The target was an SCP2 domain-containing protein from Chloroflexota, and the binder was an antibody Fv, a heavy and a light variable domain. The site posed a mixed chemical problem: greasy side chains, several of them aromatic, lay close to arginines and acidic residues. A binder had to cover the greasy part with matching surface and still answer the charges around it. Both the structures and the outcomes below were computed by a prediction model; no assay measured any of them.

Target sequence: MVTVTERAAQLLKEIQEGQEESAGKVVRLVSRGDRFEFAFDERREDDQVIQSGDTDVLLVGTDVSELLGDATIDSQDTPTGPRFTLSTQGESPA

Starting antibody: VH: QVQLVQSGAEVRKPGASTKVSCKASGYIFTSDYIHWVRQAPGQGLEWMGIIKPSDGEATYAQKLQGRVTMTRDTSTSTVYMELSSLRSEDTAVYYCARDIFLPPGDYFVIAYWGQGTLVTVSS VL: QSVLTQPSSVSGTPGQRVTISCSGSSSNNDIDDINWYQQLPGTAPKLLIYGNEYRLSGVPDRFSGSKSGTSASLAISGLQSEDEADYYCAATDLSLGAEVFGGGTKLTVL

Here is the predicted structure of the unmutated complex.
Amino acid sequence: MVTVTERAAQLLKEIQEGQEESAGKVVRLVSRGDRFEFAFDERREDDQVIQSGDTDVLLVGTDVSELLGDATIDSQDTPTGPRFTLSTQGESPA
Amino acid sequence: QVQLVQSGAEVRKPGASTKVSCKASGYIFTSDYIHWVRQAPGQGLEWMGIIKPSDGEATYAQKLQGRVTMTRDTSTSTVYMELSSLRSEDTAVYYCARDIFLPPGDYFVIAYWGQGTLVTVSS
Amino acid sequence: QSVLTQPSSVSGTPGQRVTISCSGSSSNNDIDDINWYQQLPGTAPKLLIYGNEYRLSGVPDRFSGSKSGTSASLAISGLQSEDEADYYCAATDLSLGAEVFGGGTKLTVL
Repeated sequence: MVTVTERAAQLLKEIQEGQEESAGKVVRLVSRGDRFEFAFDERREDDQVIQSGDTDVLLVGTDVSELLGDATIDSQDTPTGPRFTLSTQGESPA
Repeated sequence: QVQLVQSGAEVRKPGASTKVSCKASGYIFTSDYIHWVRQAPGQGLEWMGIIKPSDGEATYAQKLQGRVTMTRDTSTSTVYMELSSLRSEDTAVYYCARDIFLPPGDYFVIAYWGQGTLVTVSS
Repeated sequence: QSVLTQPSSVSGTPGQRVTISCSGSSSNNDIDDINWYQQLPGTAPKLLIYGNEYRLSGVPDRFSGSKSGTSASLAISGLQSEDEADYYCAATDLSLGAEVFGGGTKLTVL
């Protein structure tokens, strides 16, 4: 199960609002070979849909959910601004 | 795949400005920061600064404060680095770069690099 | 004013183990999370190691990183001719929000 902290959910909303190609789409966590990335995509029937309030903020397909297991997407403040982080039970994402 | 494609080589005179572009693709442009790093011939890597594409805020290396400006255009997924009052020691390859996705903490892990843009400053 | 110091050059013969050091000045005694880059001639830097010791996927396991005190090391075991390159360490100066690169080390394979 992938969880998203409220801090990270707010950043995801900002990403979605800040880019024209996001119209009608939600951020998806995608697998790109040995790494993950964010991409805009439409909701699919079997997605894990993570919400903040009434807003969909992240889509996770079953393939990615199975790869990650229990994972948390959070954010940390840095001197240059907030950044996303990912933690997993026993493994870091590559 | 994540790609950063930069504008072509430039020749400038001392005192002029240069503006290098870096077009990002393969990821959500506003989801991560873009660094600029330069390397003078035969020299090491020098970090120049970082821009947040979502709002255009930038932080610059102290040595370059006042001469460097970083901007972005979210409609074209492009960042720009402008260096003014050029000197011969500004001759370098200029790279744009992005961190690894989901870095483990508050430190940078610069993983994706553009191909570099040679800027030559000569009279 | 963070400074990372590397030797200017290191050499070895094929099959040897070589190490490249990276040390902070007294003003950045708390440097941590060192990254290591390989730069082949005419190319952009390539990330090898991040967070002192984590090897990026696709990097051969003969490359390893470690940290002890205020010093970090990149070790290359089973040295090969294609390892001849420039190597840089890097760390984030959190007080400035800036990345700092070491001066670079030229590795020559004899």

Residues are numbered sequentially along each chain shown. In the starting model, the heavy chain did most of the work. Ile28 in CDR-H1 packed against target Ile15, Val27, Phe38, Ala39 and Phe40, while Tyr33 covered the loop from Thr80 to Arg83. In CDR-H3, Arg98 and Asp99 formed salt bridges with target Glu37 and Arg83, and Phe101 and Leu102 added greasy contacts. The light chain contributed little beyond Ser57, which met target Asp34. Each mutant below was compared with the parent sequence, meaning the best design up to that point.

The first mutant carried E57K in heavy CDR-H2. It ranked better than the starting antibody and became the parent sequence. Glu57 had made no steady contact with the target, whereas Lys57 packed against target Thr80. The longer side chain may simply have reached a surface that glutamate did not. Nearby, the Tyr33 side chain now hydrogen-bonded to the backbone of Gly81 instead of Thr80.

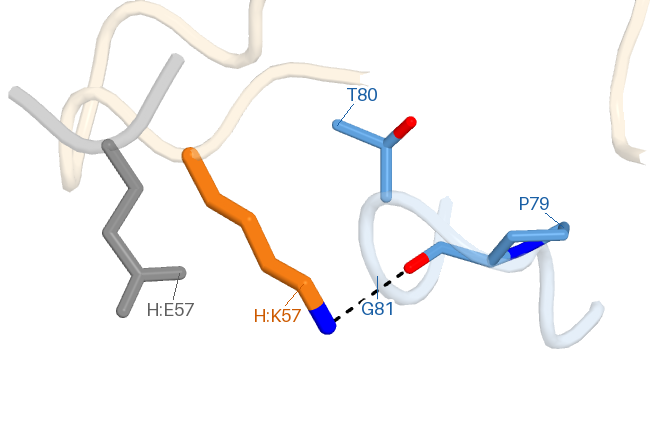
Heavy E57K beside target Pro79, Thr80 and Gly81, with the old side chain in gray, the new one in orange and the target in blue. The close-ups each come from a single predicted structure, whose polar contacts are dashed; the text counts only contacts that most of the models share.

The next mutant paired heavy Y33P, in CDR-H1, with light Y50G, in the framework. It was predicted to diminish binding severely, so the parent stayed. Tyr33 had packed on target Thr80, Pro82 and Arg83 and hydrogen-bonded to the backbone of Gly81 and Pro82; light Tyr50 had no steady contact. The model could not place the mutant reliably. Proline offers neither an aromatic ring nor a hydroxyl, a likely part of the loss, though the pair was not separated.

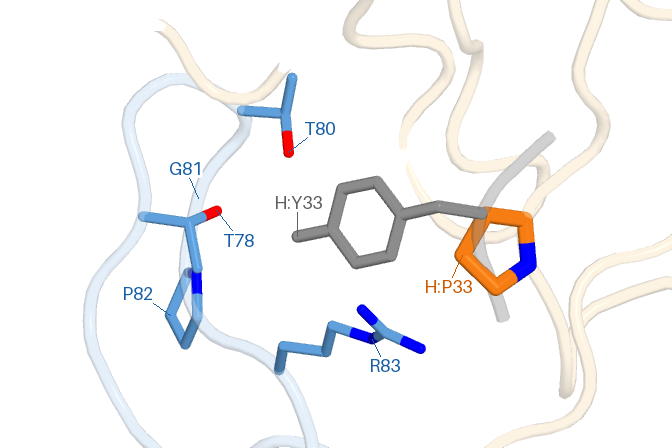
Heavy Y33P at the target loop containing Thr78, Thr80, Gly81, Pro82 and Arg83.

I50F changed a single residue in heavy CDR-H2. The mutant ranked far worse, and the parent was kept. Ile50 had packed on target Thr80, but with phenylalanine there the model found no dependable placement. The extra bulk was probably hard to accommodate.

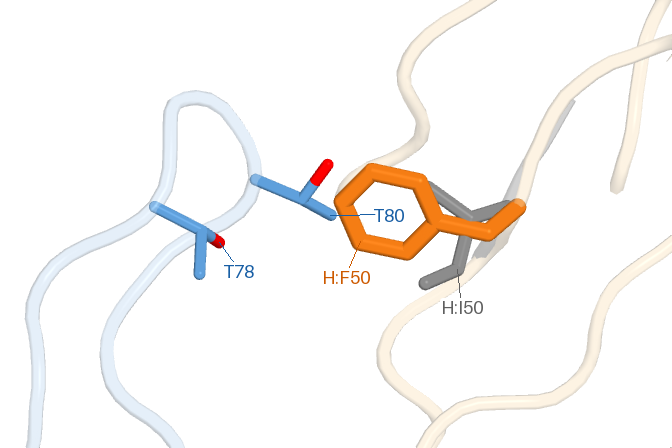
Heavy I50F near target Thr78 and Thr80, laid onto the pose of the earlier design.

Two CDR-H1 mutations, G26L and Y33R, were then combined in the heavy chain. The modelled interaction became much weaker, and the parent was retained. Gly26 had only grazed target Arg32, while Tyr33 held its packing and hydrogen bonds along the Thr80 to Arg83 loop. No trustworthy pose emerged for the mutant. Losing the tyrosine ring again seems a plausible cause, but G26L could have contributed.

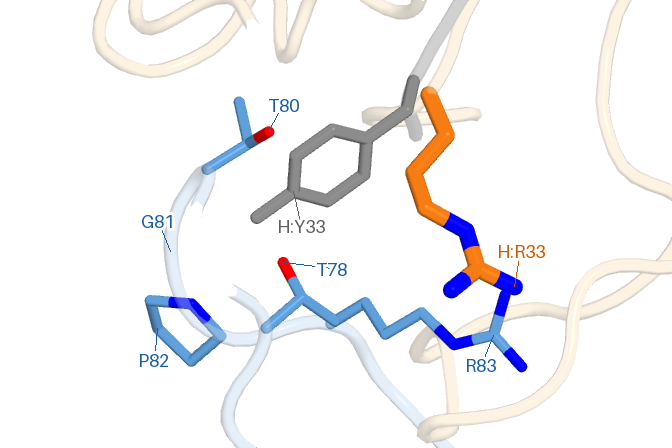
Heavy Y33R against target Thr78, Thr80, Gly81, Pro82 and Arg83, laid onto the pose of the earlier design.

Another heavy-chain pair joined Y27F in CDR-H1 to I100T in CDR-H3. It ranked level with the parent, which was not replaced. Tyr27 had made only slight contact with target Glu37, and Phe27 made none that was steady. Residue 100 packed on target Arg35 both as isoleucine and as threonine. With so little contact at stake, a flat result was unsurprising.

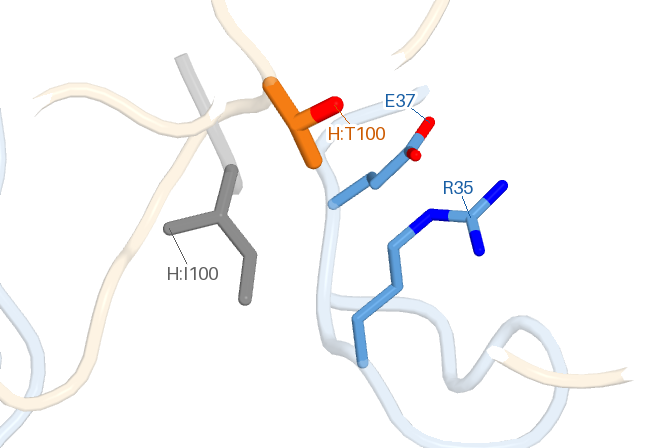
Heavy I100T beside target Arg35 and Glu37.

Y54F altered light CDR-L2 alone. Its predicted binding was essentially unchanged, and the parent remained in place. Neither tyrosine nor phenylalanine made steady contact with the target, so removing the hydroxyl probably cost nothing at the interface.

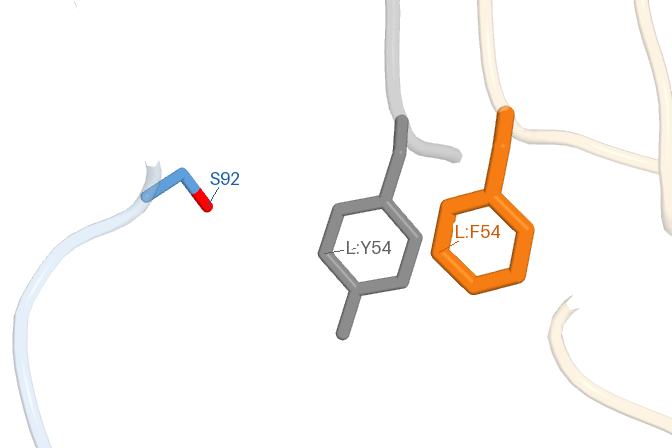
Light Y54F with target Ser92.

In the heavy chain, Y27N in CDR-H1 was coupled with A111D in CDR-H3. This mutant underperformed the parent badly in silico and was dropped. Tyr27 had brushed target Glu37, and Ala111 had no steady contact. The mutant had no pose worth interpreting. One mutation removed an aromatic ring and the other introduced a negative charge; the contacts do not show which mattered.

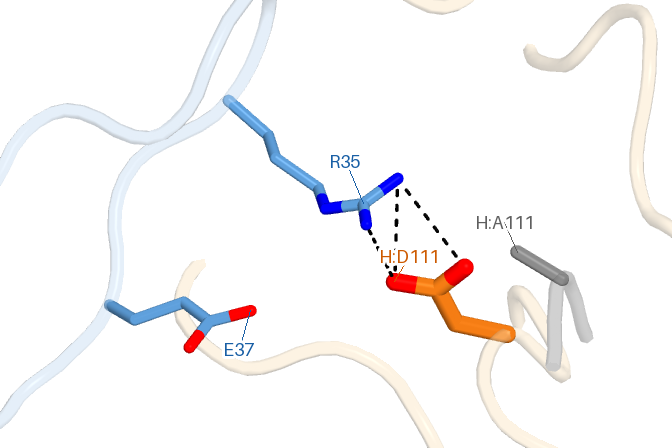
Heavy A111D near target Arg35 and Glu37.

Heavy Y107F, in CDR-H3, was tested with light L56S, in CDR-L2. The mutant ranked about equal to the parent, which stayed. The backbone of residue 107 hydrogen-bonded to target Arg83 before and after, which may be why losing the tyrosine hydroxyl made little difference. Light Leu56 had lightly touched target Arg35; Ser56 hydrogen-bonded to it, yet this brought no predicted gain.

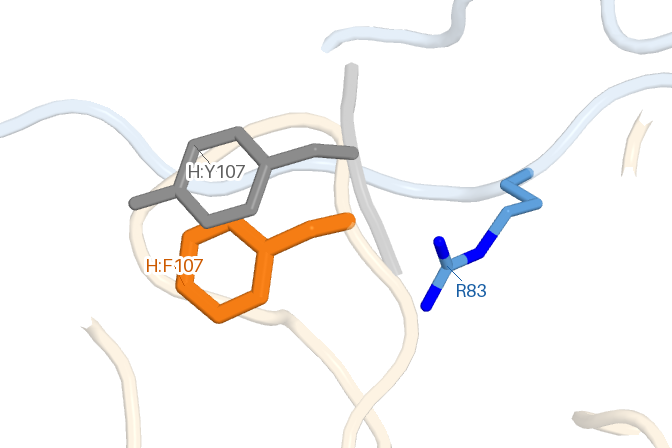
Heavy Y107F beside target Arg83.

S31R in heavy CDR-H1 came together with L96S in light CDR-L3. The pair was predicted to diminish binding greatly, and the parent was kept. Ser31 had lain lightly against target Ile15, Phe38 and Phe84, and light Leu96 against target Pro79. The model gave no reliable arrangement for the replacements. A long, charged arginine probably suited that greasy neighborhood poorly, though L96S may share the blame.

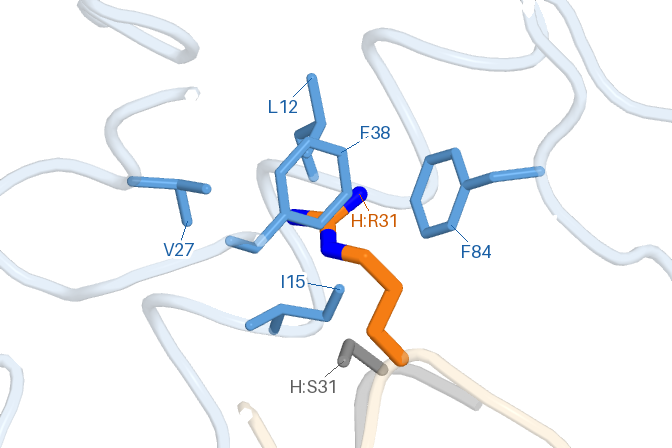
Heavy S31R near target Leu12, Ile15, Val27, Phe38 and Phe84, laid onto the pose of the earlier design.

The following mutant combined S54L in heavy CDR-H2 with L56W in light CDR-L2. It outperformed the parent in silico, and both mutations were carried forward. Ser54 had made no steady contact, but Leu54 packed on target Ile15, greasy against greasy. Light Leu56 had barely reached target Arg35, while Trp56 packed on it with a broad aromatic surface. Either change, or both, could explain the gain.

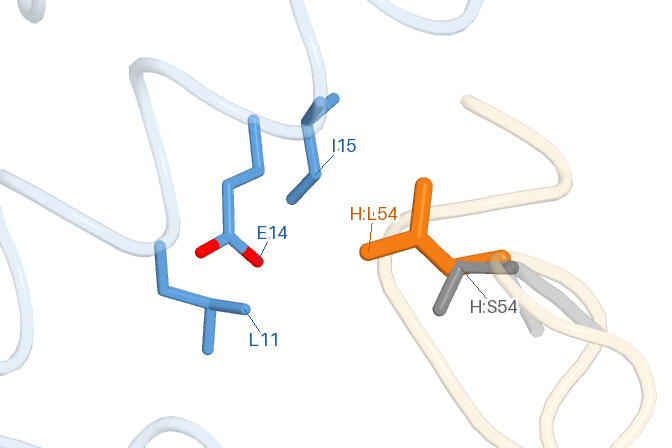
Heavy S54L beside target Leu11, Glu14 and Ile15.

K52Y stood alone in heavy CDR-H2. It was predicted to boost binding and joined the parent sequence. Lys52 had only skimmed target Thr80 and Pro82; Tyr52 packed firmly on Pro82, and neighboring Tyr33 gained packing on Gly81. An aromatic ring is a natural partner for proline, which probably helped.

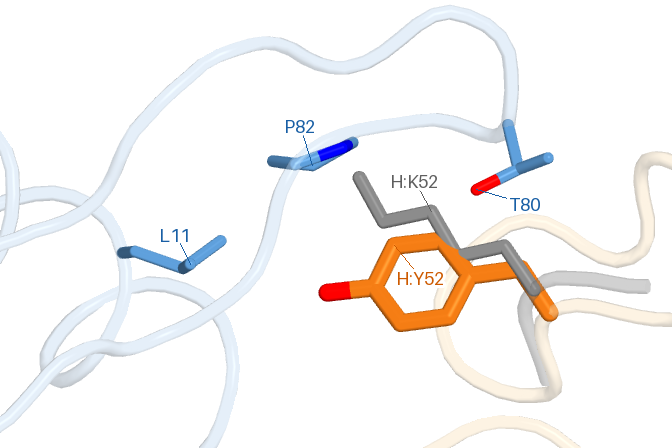
Heavy K52Y near target Leu11, Thr80 and Pro82.

F29D placed an acid in heavy CDR-H1. The mutant ranked far worse, leaving the parent as it was. Phe29 had touched target Gln19 only lightly, and Asp29 made no steady contact. The larger change was elsewhere: the whole pose shifted, and the salt bridge between heavy Arg98 and target Glu37 disappeared. Replacing a greasy ring with a charge may have disturbed the loop itself.

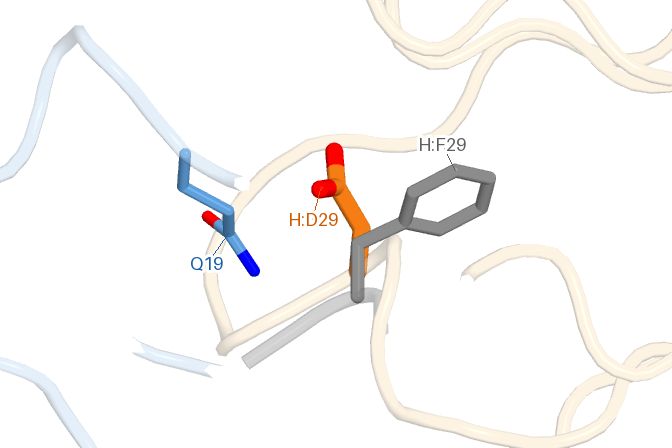
Heavy F29D beside target Gln19.

I28T, also in heavy CDR-H1, was tried by itself. The modelled interaction weakened markedly, and the parent was retained. Ile28 had packed on target Val27, Phe38, Ala39 and Phe40. Thr28 kept packing only on the two phenylalanines, while gaining hydrogen bonds to the backbone of Phe38 and Ala39. Those new bonds did not rescue the ranking, perhaps because the smaller, more polar side chain covered less of the greasy surface.

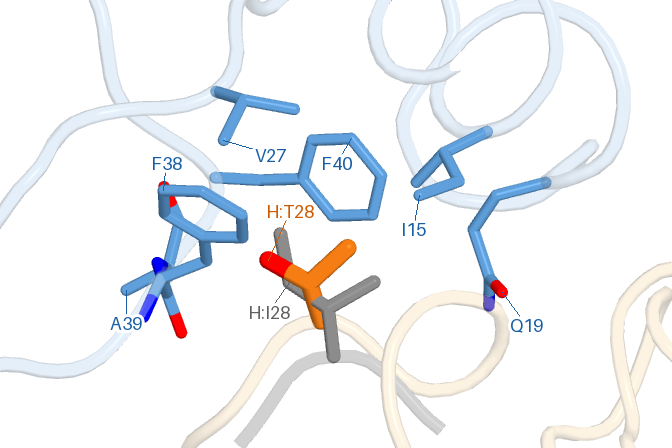
Heavy I28T among target Ile15, Gln19, Val27, Phe38, Ala39 and Phe40.

Next, Y52I in heavy CDR-H2 was joined to F101L in CDR-H3. The mutant was far inferior to the parent in predicted ranking and was set aside. Ile52 packed on target Thr80 rather than Pro82. Leu101 merely touched Phe84, whereas Phe101 had packed on target Phe36, Glu37 and Phe38. Tyr33 also lost its packing on Thr80, Gly81 and Pro82. Two aromatic rings had gone at once, so their separate costs remain unknown.

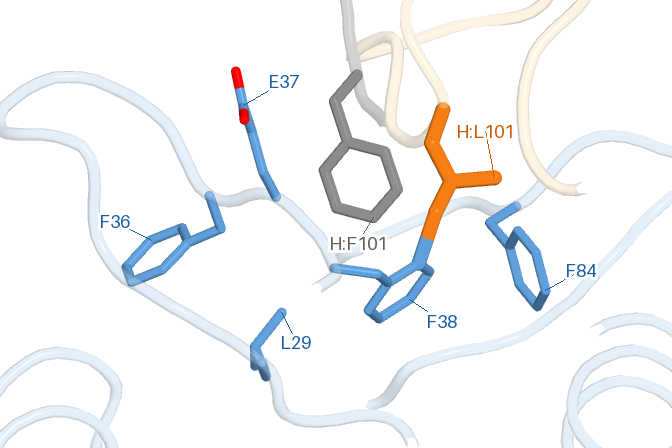
Heavy F101L near target Leu29, Phe36, Glu37, Phe38 and Phe84.

I28T then appeared with L102M, a heavy CDR-H3 mutation. The combination ranked far worse, and the parent stood. Thr28 again lost the packing on target Val27, though it kept Phe38, Ala39 and Phe40. Met102 held on to target Leu86 but gave up Phe84 and Thr85. I28T had already fared badly alone, so it probably contributed here; the effect of L102M cannot be isolated.

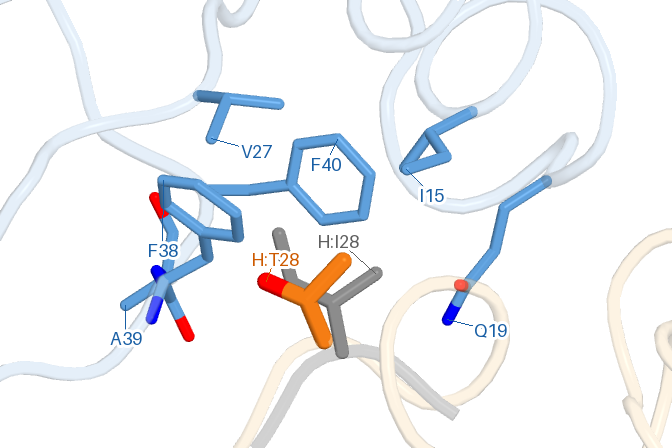
Heavy I28T, from the mutant that also carried L102M, with target Ile15, Gln19, Val27, Phe38, Ala39 and Phe40.

The same CDR-H1 loop received I28F and Y33D together. This mutant was predicted to diminish binding drastically, so the parent was not replaced. Before the change, Ile28 covered the greasy patch and Tyr33 packed along target Thr80 to Arg83. The model could not say where the new residues would sit. Loss of the tyrosine ring is a likely factor, but the bulkier Phe28 is also a suspect.

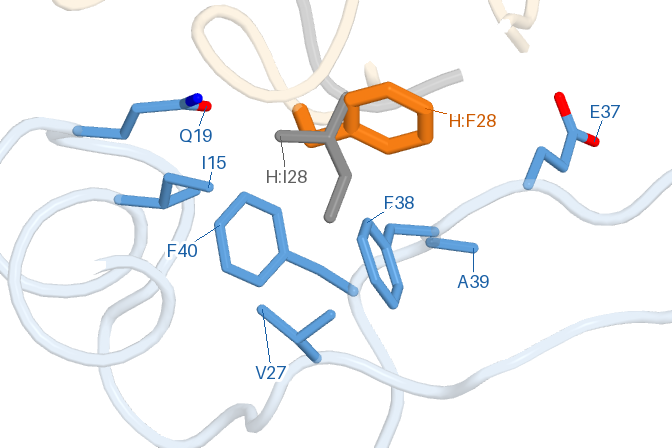
Heavy I28F near target Ile15, Gln19, Val27, Glu37, Phe38, Ala39 and Phe40.

Y50N tested the light-chain framework position on its own. It ranked on a par with the parent, which remained. Neither Tyr50 nor Asn50 made steady contact with the target, consistent with the flat result. Light Ser57 lost its hydrogen bond to target Asp34, while heavy Phe101 gained packing on Phe84.

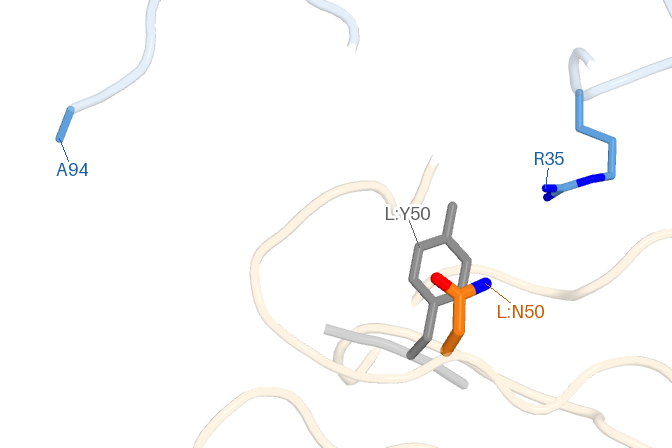
Light Y50N with target Arg35 and Ala94.

D106V and F108T changed heavy CDR-H3 together. The mutant ranked better, and both mutations entered the parent sequence. Contacts at these positions were thin: Val106 only grazed target Gln76, and Thr108 touched Arg83 where Phe108 had packed on it. Phe101 gained Phe84 but lost Phe36 and Glu37, and Tyr33 lost Thr80. The contacts do not account for the improvement, nor do they divide it between the mutations.

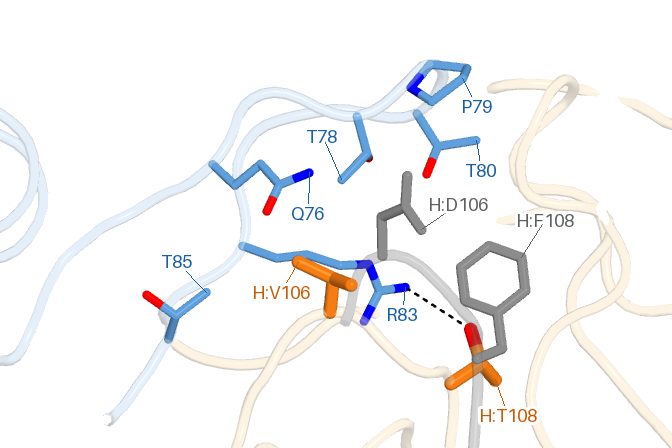
Heavy D106V and F108T near target Gln76, Thr78, Pro79, Thr80, Arg83 and Thr85.

The best design therefore carried heavy K52Y, S54L, E57K, D106V and F108T, with light L56W. It ranked far better than the starting antibody in silico.

Best design: VH: QVQLVQSGAEVRKPGASTKVSCKASGYIFTSDYIHWVRQAPGQGLEWMGIIYPLDGKATYAQKLQGRVTMTRDTSTSTVYMELSSLRSEDTAVYYCARDIFLPPGVYTVIAYWGQGTLVTVSS VL: QSVLTQPSSVSGTPGQRVTISCSGSSSNNDIDDINWYQQLPGTAPKLLIYGNEYRWSGVPDRFSGSKSGTSASLAISGLQSEDEADYYCAATDLSLGAEVFGGGTKLTVL

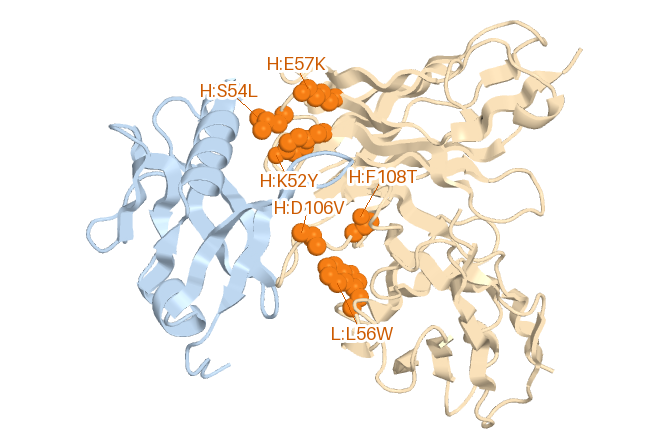
The whole complex of the best design, with the target in pale blue, the antibody in pale orange and the side chains that differ from the start as orange spheres.

For this target, the predictions favored a heavy chain that does most of the binding. Position 28 wanted a greasy side chain of isoleucine's size on target Val27, Phe38, Ala39 and Phe40: threonine alone failed, and phenylalanine failed in company with Y33D. Position 33 appeared to need tyrosine for the Thr80 to Arg83 loop, since proline, arginine and aspartate all ranked far worse, though always alongside another mutation. Position 50 favored isoleucine over phenylalanine, and position 29 favored phenylalanine over aspartate.

At position 52, tyrosine against target Pro82 beat lysine in a clean test. Lysine at 57 likewise beat glutamate, although its packing on Thr80 was not among the steady contacts of the best design. Leucine at 54, against Ile15, and light-chain tryptophan at 56, on Arg35, were favored as a pair. So were valine at 106 and threonine at 108, for reasons the contacts leave open. Phenylalanine at 101 looked worth keeping, but its replacement was tested only together with Y52I.

Heavy Arg98 and Asp99 still paired with target Glu37 and Arg83, and Tyr112 still hydrogen-bonded to Arg35. None of the three was mutated, so keeping them is prudent rather than proven. The predictions advise against polar or charged replacements in the greasy part of CDR-H1, and against extra bulk at position 50. Light positions 50, as asparagine, and 54, as phenylalanine, looked tolerant and offered little to gain.